Researcher: The target is methylmalonyl-CoA epimerase from a candidate division TA06 bacterium: MIREMDHIGIAVENIEKAIETYTRLFGVTVDHREELSERSLEVAFLKVGDVMLELICPTSEESIVHKFLENKGEGLHHLCFKTDNVEETVQELKNQSFRLAQMPAKGAHGRIVAFLHPRDCHGVLIELAQEA

The starting design is a 63-residue minibinder: NKEEYSKMLKEELKEKIKELVKKNPDDDDIYLIAEAIMRTIEYADDDEVLKYIKLLDEELEKN

Backbone model:
Amino acid sequence: MIREMDHIGIAVENIEKAIETYTRLFGVTVDHREELSERSLEVAFLKVGDVMLELICPTSEESIVHKFLENKGEGLHHLCFKTDNVEETVQELKNQSFRLAQMPAKGAHGRIVAFLHPRDCHGVLIELAQEA
Amino acid sequence: NKEEYSKMLKEELKEKIKELVKKNPDDDDIYLIAEAIMRTIEYADDDEVLKYIKLLDEELEKN
Repeated sequence: MIREMDHIGIAVENIEKAIETYTRLFGVTVDHREELSERSLEVAFLKVGDVMLELICPTSEESIVHKFLENKGEGLHHLCFKTDNVEETVQELKNQSFRLAQMPAKGAHGRIVAFLHPRDCHGVLIELAQEA
Repeated sequence: NKEEYSKMLKEELKEKIKELVKKNPDDDDIYLIAEAIMRTIEYADDDEVLKYIKLLDEELEKN
């Protein structure tokens, strides 16, 4: 079952500006940053309570997030929620007619992740994550 | 060898994802779905990559 939010992904055009904005807004500091060269992205994580904000910024025009920004502008990219068992959760959601954008698969840090089709979620990309 | 094969499969999947996005420039959902798949490729085994390739081939054949 889906339990609690894990993180919120926000697409931004300038990661330094976004970091400045959100660290000032929430009174927090950057938890860590990463470059994801294979996806042409830079990401920054800010911990706000028990939820991470993941700021996602393209480093080149090759990034799919760059195409997202061109089409939709800056803003919410995805929401991630924790589940105890992603396979069981996905099966239950399929029985309720939710489509998958991505089947359960390995993600970062040994997690199992799946994504619901945004068409079934009012245009919001929902990620489900099971801890290893 | 197997490692070169696995790299070839992942590159094939990446190219199909890019093709899907290029073919659907006005689809609001495509950019989200494409990035969702891209996030997991580096952790995927060959069976998972092949499943995605099949699904994308089916999607690319629509229209």

How does it sit on the target?

Modeller: It has no reliable placement. All structures and binding outcomes here come from computed interfaces rather than measurements.

Researcher: Is Asp28Asn, in the binder's second helix, expected to increase affinity?

Modeller: Yes, an increase is expected. The binder now adopts a defined pose, with Asn28 against target Phe68 and Lys72. A neutral amide may suit that aromatic neighbour better than a carboxylate does. This becomes the parent sequence, the basis for further mutations.

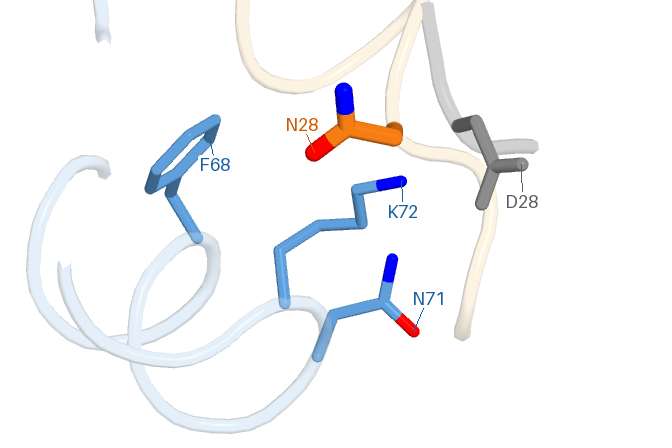
Asp28Asn, with the old side chain gray, the new one orange, and target Phe68, Asn71 and Lys72 blue. Only one of the repeated predictions is pictured each time, with dashes for its possible hydrogen bonds; only those that persist from model to model count as bonds in the text.

Researcher: Would swapping the parent sequence for the Ala44Met variant improve our hit?

Modeller: No, it's predicted to be a lateral change. Neither side chain at this loop position holds a target contact. Binder Ile37 gains packing against target Gln102, while binder Arg39 loses its salt bridge to target Glu127. The parent stays.

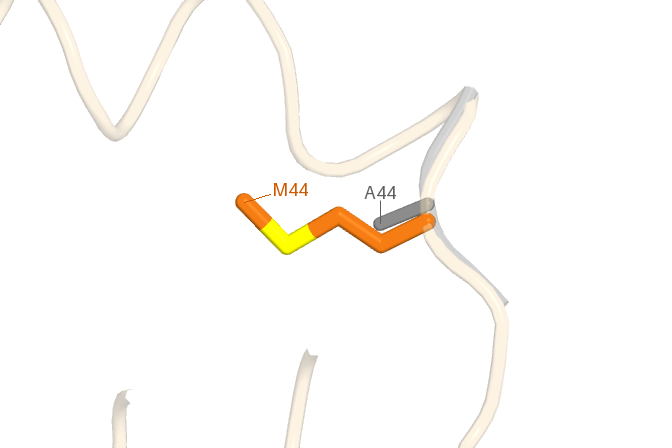
Ala44Met, with no target residue near enough to draw.

Researcher: Does Asp29Ser/Glu35Gln undermine what the parent does well?

Modeller: Yes, it undermines predicted binding, and the pose becomes uncertain. In the parent's second helix, Asp29 pairs with target Arg119 and touches Pro118, while Glu35 pairs with target Arg39 and touches Vala65's side of the site and His77. Losing those salt bridges is a plausible cause, though this round cannot separate them. Both acids stay.

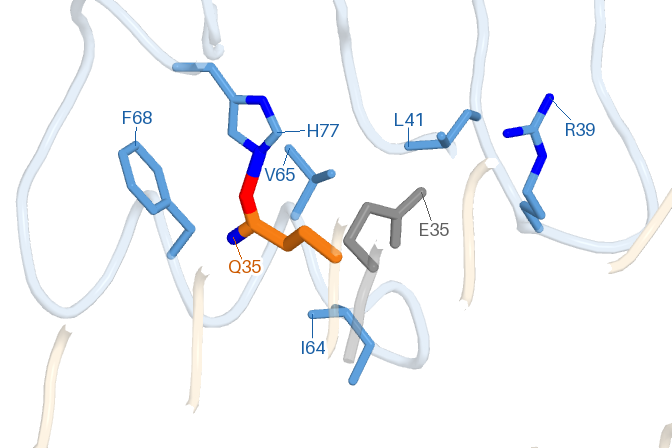
Glu35Gln among target Arg39, Val65, His77 and their neighbours.

Researcher: Should I prioritize Ile17Met/Tyr31Phe when choosing binders to make?

Modeller: No particular reason; predicted binding is about unchanged. In the first helix, Met17 loses isoleucine's glancing contact with target Ile64. In the second, Phe31 keeps tyrosine's packing against target Lys67, Phe68 and Asn71, suggesting the hydroxyl is dispensable. Neither is kept.

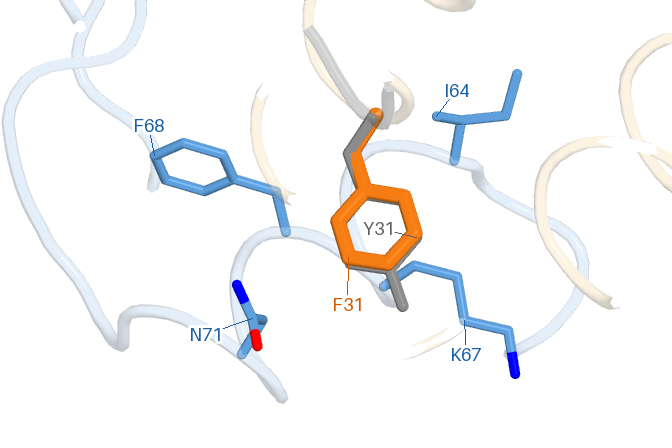
Tyr31Phe beside target Ile64, Lys67, Phe68 and Asn71.

Researcher: Is Asp26Leu/Arg39Lys beneficial, detrimental or neutral?

Modeller: Neutral, as modelled. Loop residue 26 only grazes target Asn71 either way. In the second helix, Lys39 loses arginine's hydrogen bond to target His78 but preserves the salt bridge to target Glu127 and packing against target Arg39 and Phe115. The parent stands.

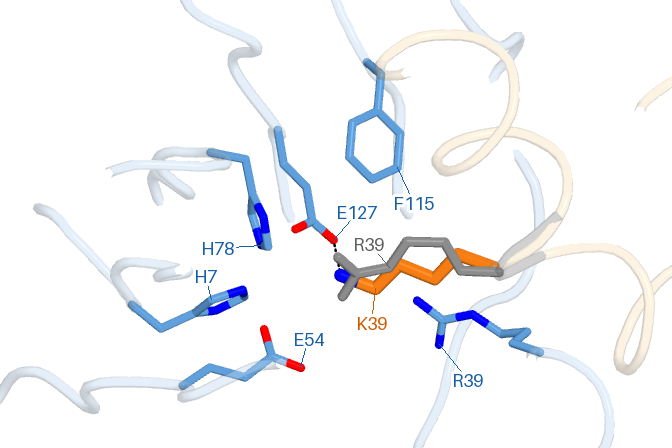
Arg39Lys with target residues including Arg39, His78, Phe115 and Glu127.

Researcher: Is Glu48Gln expected to increase affinity?

Modeller: No; essentially no change is expected. This third-helix residue goes from skimming target Pro104, Ala105 and Lys106 to resting against Ala105, apparently too small a difference to matter. Glu48 stays.

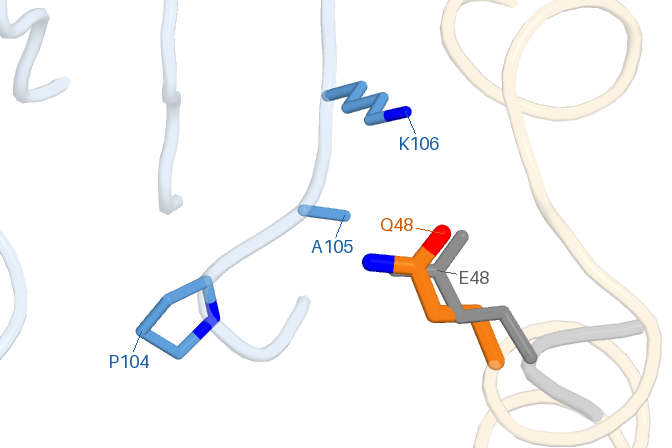
Glu48Gln near target Pro104, Ala105 and Lys106.

Researcher: Would switching to Arg39Gln/Thr40Val improve our hit?

Modeller: Yes, a predicted improvement. Gln39 gives up the bonds to target His78 and Glu127 but still lies against target Arg39 and Phe115, without placing like charges together. Val40 keeps threonine's contact with target Gln102 and adds Ala105. Less repulsion, better nonpolar packing or both could explain it. Both mutations join the parent sequence.

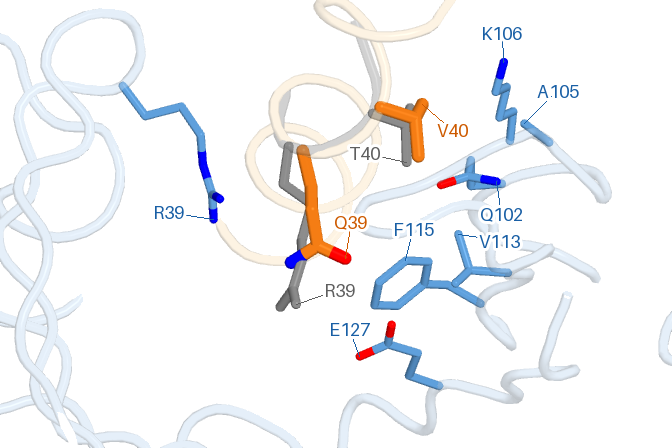
Arg39Gln/Thr40Val with target residues including Arg39, Gln102, Ala105 and Phe115.

Researcher: Does Glu35Gln alone undermine this parent?

Modeller: Yes, predicted binding falls sharply, and no dependable pose remains. Glu35 forms a salt bridge with target Arg39 and touches Val65. Glutamine is similar in size but neutral, so the charge appears crucial. Glu35 stays.

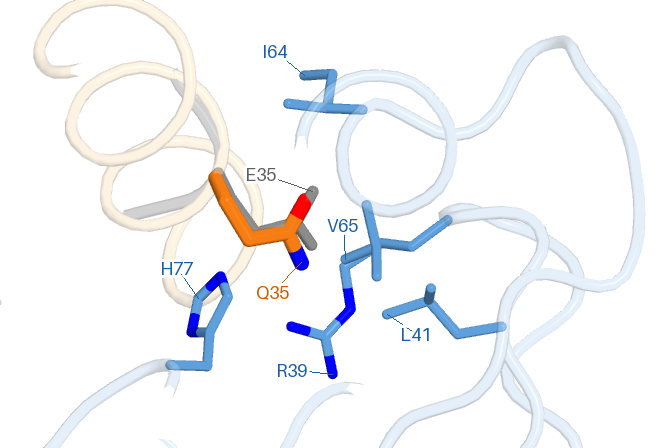
Glu35Gln beside target Arg39, Leu41, Ile64, Val65 and His77.

Researcher: Should I prioritize Leu32Phe/Tyr52Leu?

Modeller: No, deprioritize it; predicted binding drops steeply and the placement becomes uncertain. Leu32, in the second helix, nestles among target Phe68, His77, Pro118 and Leu125, while Tyr52, in the third, meets target Gln102. Phenylalanine may crowd that pocket, or losing tyrosine may be costly. Neither is kept.

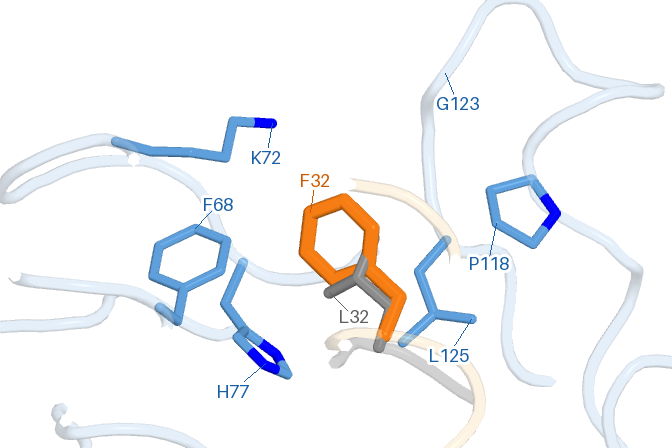
Leu32Phe among target Phe68, His77, Pro118, Leu125 and their neighbours.

Researcher: Which label fits Ala34Ser: beneficial, detrimental or neutral?

Modeller: Neutral, by prediction. Both small side chains touch target Ile64 from the second helix, so a hydroxyl seems tolerated without adding anything. Ala34 stays.

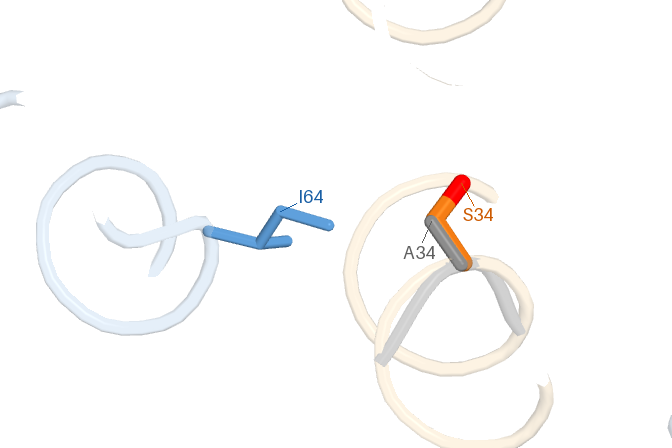
Ala34Ser beside target Ile64.

Researcher: Is Leu32Met/Gln39Lys expected to increase affinity?

Modeller: No; a decrease is expected. Met32 keeps most of leucine's contacts but loses target His77. Lys39 restores the salt bridge to target Glu127, yet returns positive charge beside target Arg39. Binder Val21 also loses contact with target Ile64. Either mutation could be responsible, and both are dropped.

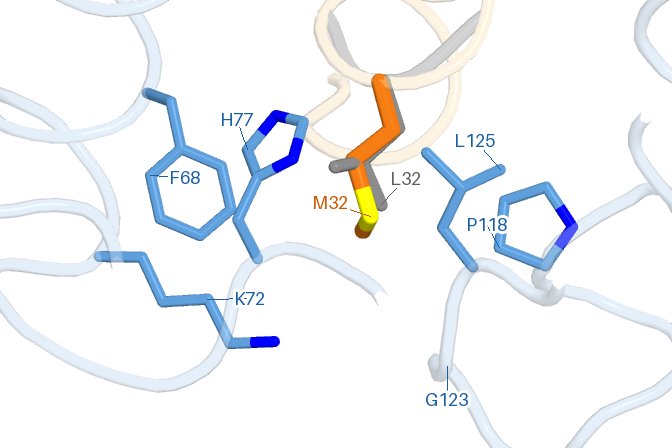
Leu32Met with target residues including Phe68, His77, Pro118 and Leu125.

Researcher: Would replacing the parent with Asp26Lys/Tyr31Ile improve our hit?

Modeller: Yes, an improvement is predicted. Residue 26 still only brushes target Asn71. Ile31 keeps target Lys67 and Phe68 while giving up Ile64 and Asn71. Meanwhile, binder Pro25 gains a backbone hydrogen bond to target Asn71, and binder Glu35 and Met38 reach target Ile64. Removing the ring may let the helix settle, though neither mutation is isolated. Both carry forward.

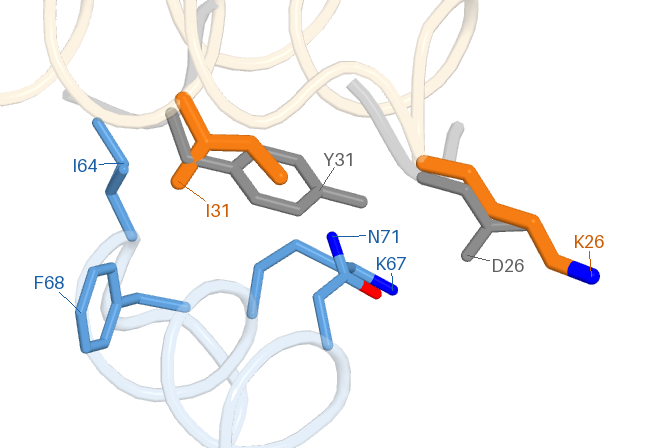
Asp26Lys/Tyr31Ile near target Ile64, Lys67, Phe68 and Asn71.

Researcher: Does Ala34Val undermine what this parent does well?

Modeller: Yes, it weakens modelled binding. Valine touches target Ile64 just as alanine does, so the contacts don't explain it. Since serine is tolerated, branched bulk may be the problem. Ala34 stays.

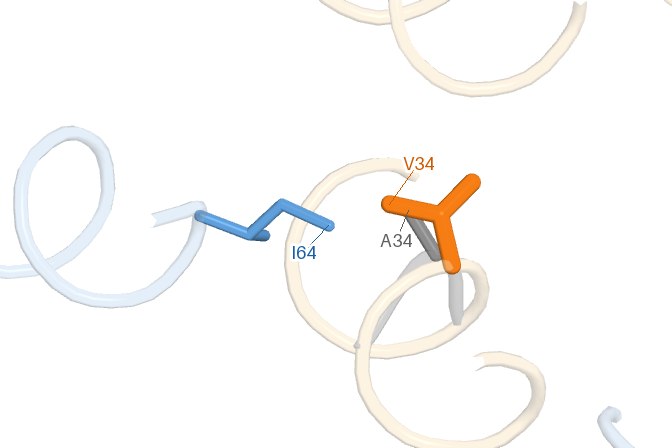
Ala34Val beside target Ile64.

Researcher: Should I prioritize Leu32Gln?

Modeller: No, deprioritize it; predicted binding falls. Glutamine keeps target Phe68 and Leu125 and hydrogen-bonds to the backbone of target His77, but loses leucine's packing against His77 and Pro118. That bond probably cannot repay burying an amide in a largely nonpolar pocket. Leu32 stays.

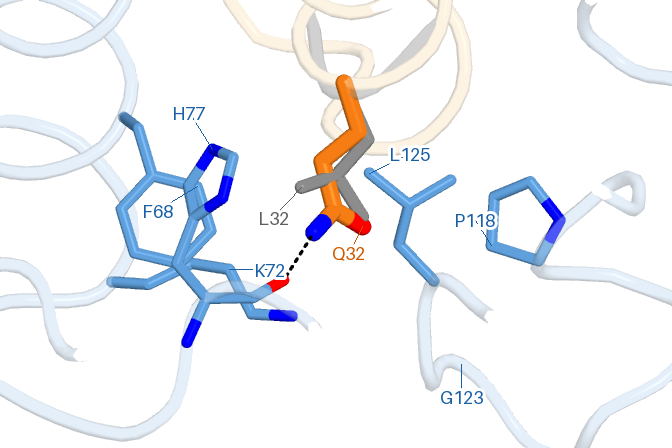
Leu32Gln among target Phe68, His77, Pro118, Leu125 and their neighbours.

Researcher: Is Ile37Lys beneficial, detrimental or neutral?

Modeller: Strongly beneficial, as predicted. This second-helix residue trades packing against target Gln102 for a hydrogen bond to the backbone of target Ala101. Lysine's long reach and terminal amine likely suit that carbonyl. Binder Glu35 also gains contact with target His77, and binder Tyr43 a backbone hydrogen bond to target Lys106. Lys37 joins the parent sequence.

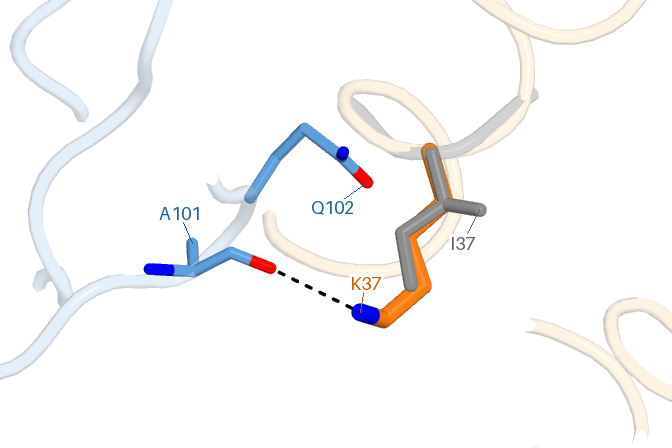
Ile37Lys beside target Ala101 and Gln102.

Researcher: Is Asn1Ser/Lys51Glu expected to increase affinity?

Modeller: No; little change is expected. The binder's first residue has no lasting target contact either way. In the third helix, Glu51 loses lysine's contact with target Met103, which therefore seems expendable. Neither is kept.

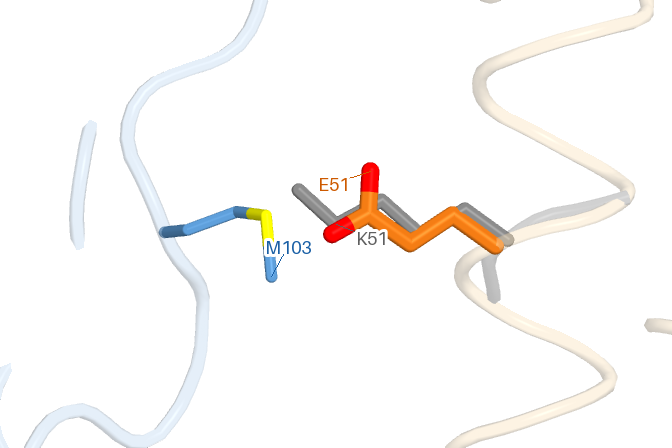
Lys51Glu near target Met103.

Researcher: Would adding Ala44Met to the current parent improve our hit?

Modeller: No, it's a predicted setback. Residue 44 still has no steady target contact, but binder Tyr43 loses its bond to target Lys106, and binder Lys51 and Tyr52 leave target Met103. Binder Glu42 also nears the like-charged target Glu38. These shifts apparently outweigh a new hydrogen bond from binder Lys37 to target Gln102. A previously neutral mutation can thus cost something in another background. Ala44 stays.

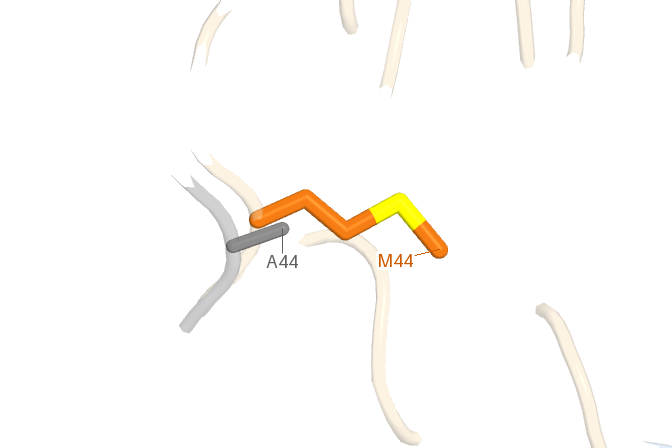
Ala44Met, with no target residue close enough to show.

Researcher: Which design is best overall?

Modeller: The one carrying Asp26Lys/Asp28Asn/Tyr31Ile/Ile37Lys/Arg39Gln/Thr40Val: NKEEYSKMLKEELKEKIKELVKKNPKDNDIILIAEAKMQVIEYADDDEVLKYIKLLDEELEKN

It has a confidently modelled interface and is predicted to bind far better than the starting design.

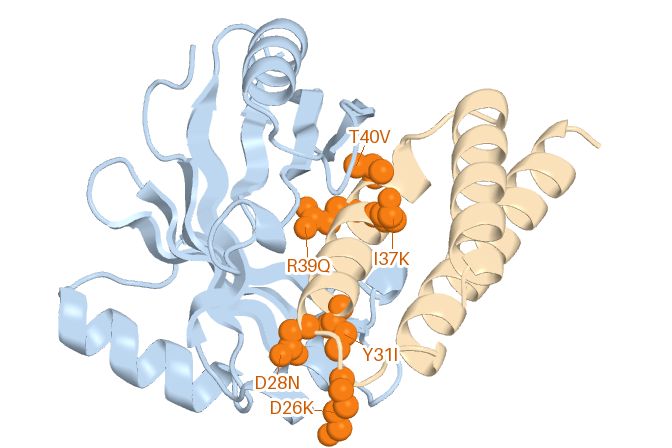
The final complex, with the target pale blue, the binder pale orange and side chains that differ from the start as orange spheres.

Researcher: What does this target want from a binder?

Modeller: The predictions favor an interface carried by the binder's second helix. They most clearly support an acid at 35 facing target Arg39, leucine at 32 in the pocket by target Phe68 and Pro118, lysine at 37 reaching the backbone of target Ala101, a neutral amide at 28, and a small side chain at 34. Paired mutations support, less directly, Asp29 opposite target Arg119, neutral Gln39, and branched nonpolar residues at 31 and 40.

Outside that helix, binder Lys14 and Lys18 pair with target Glu38 and Glu62, and binder Tyr52 meets target Gln102 and Met103, though no round isolates their contributions.

The predictions disfavor neutralizing binder position 35, a polar residue at 32, valine at 34 and, in the final background, methionine at 44. More tentatively, they argue against phenylalanine or methionine at 32 and positive charge beside target Arg39.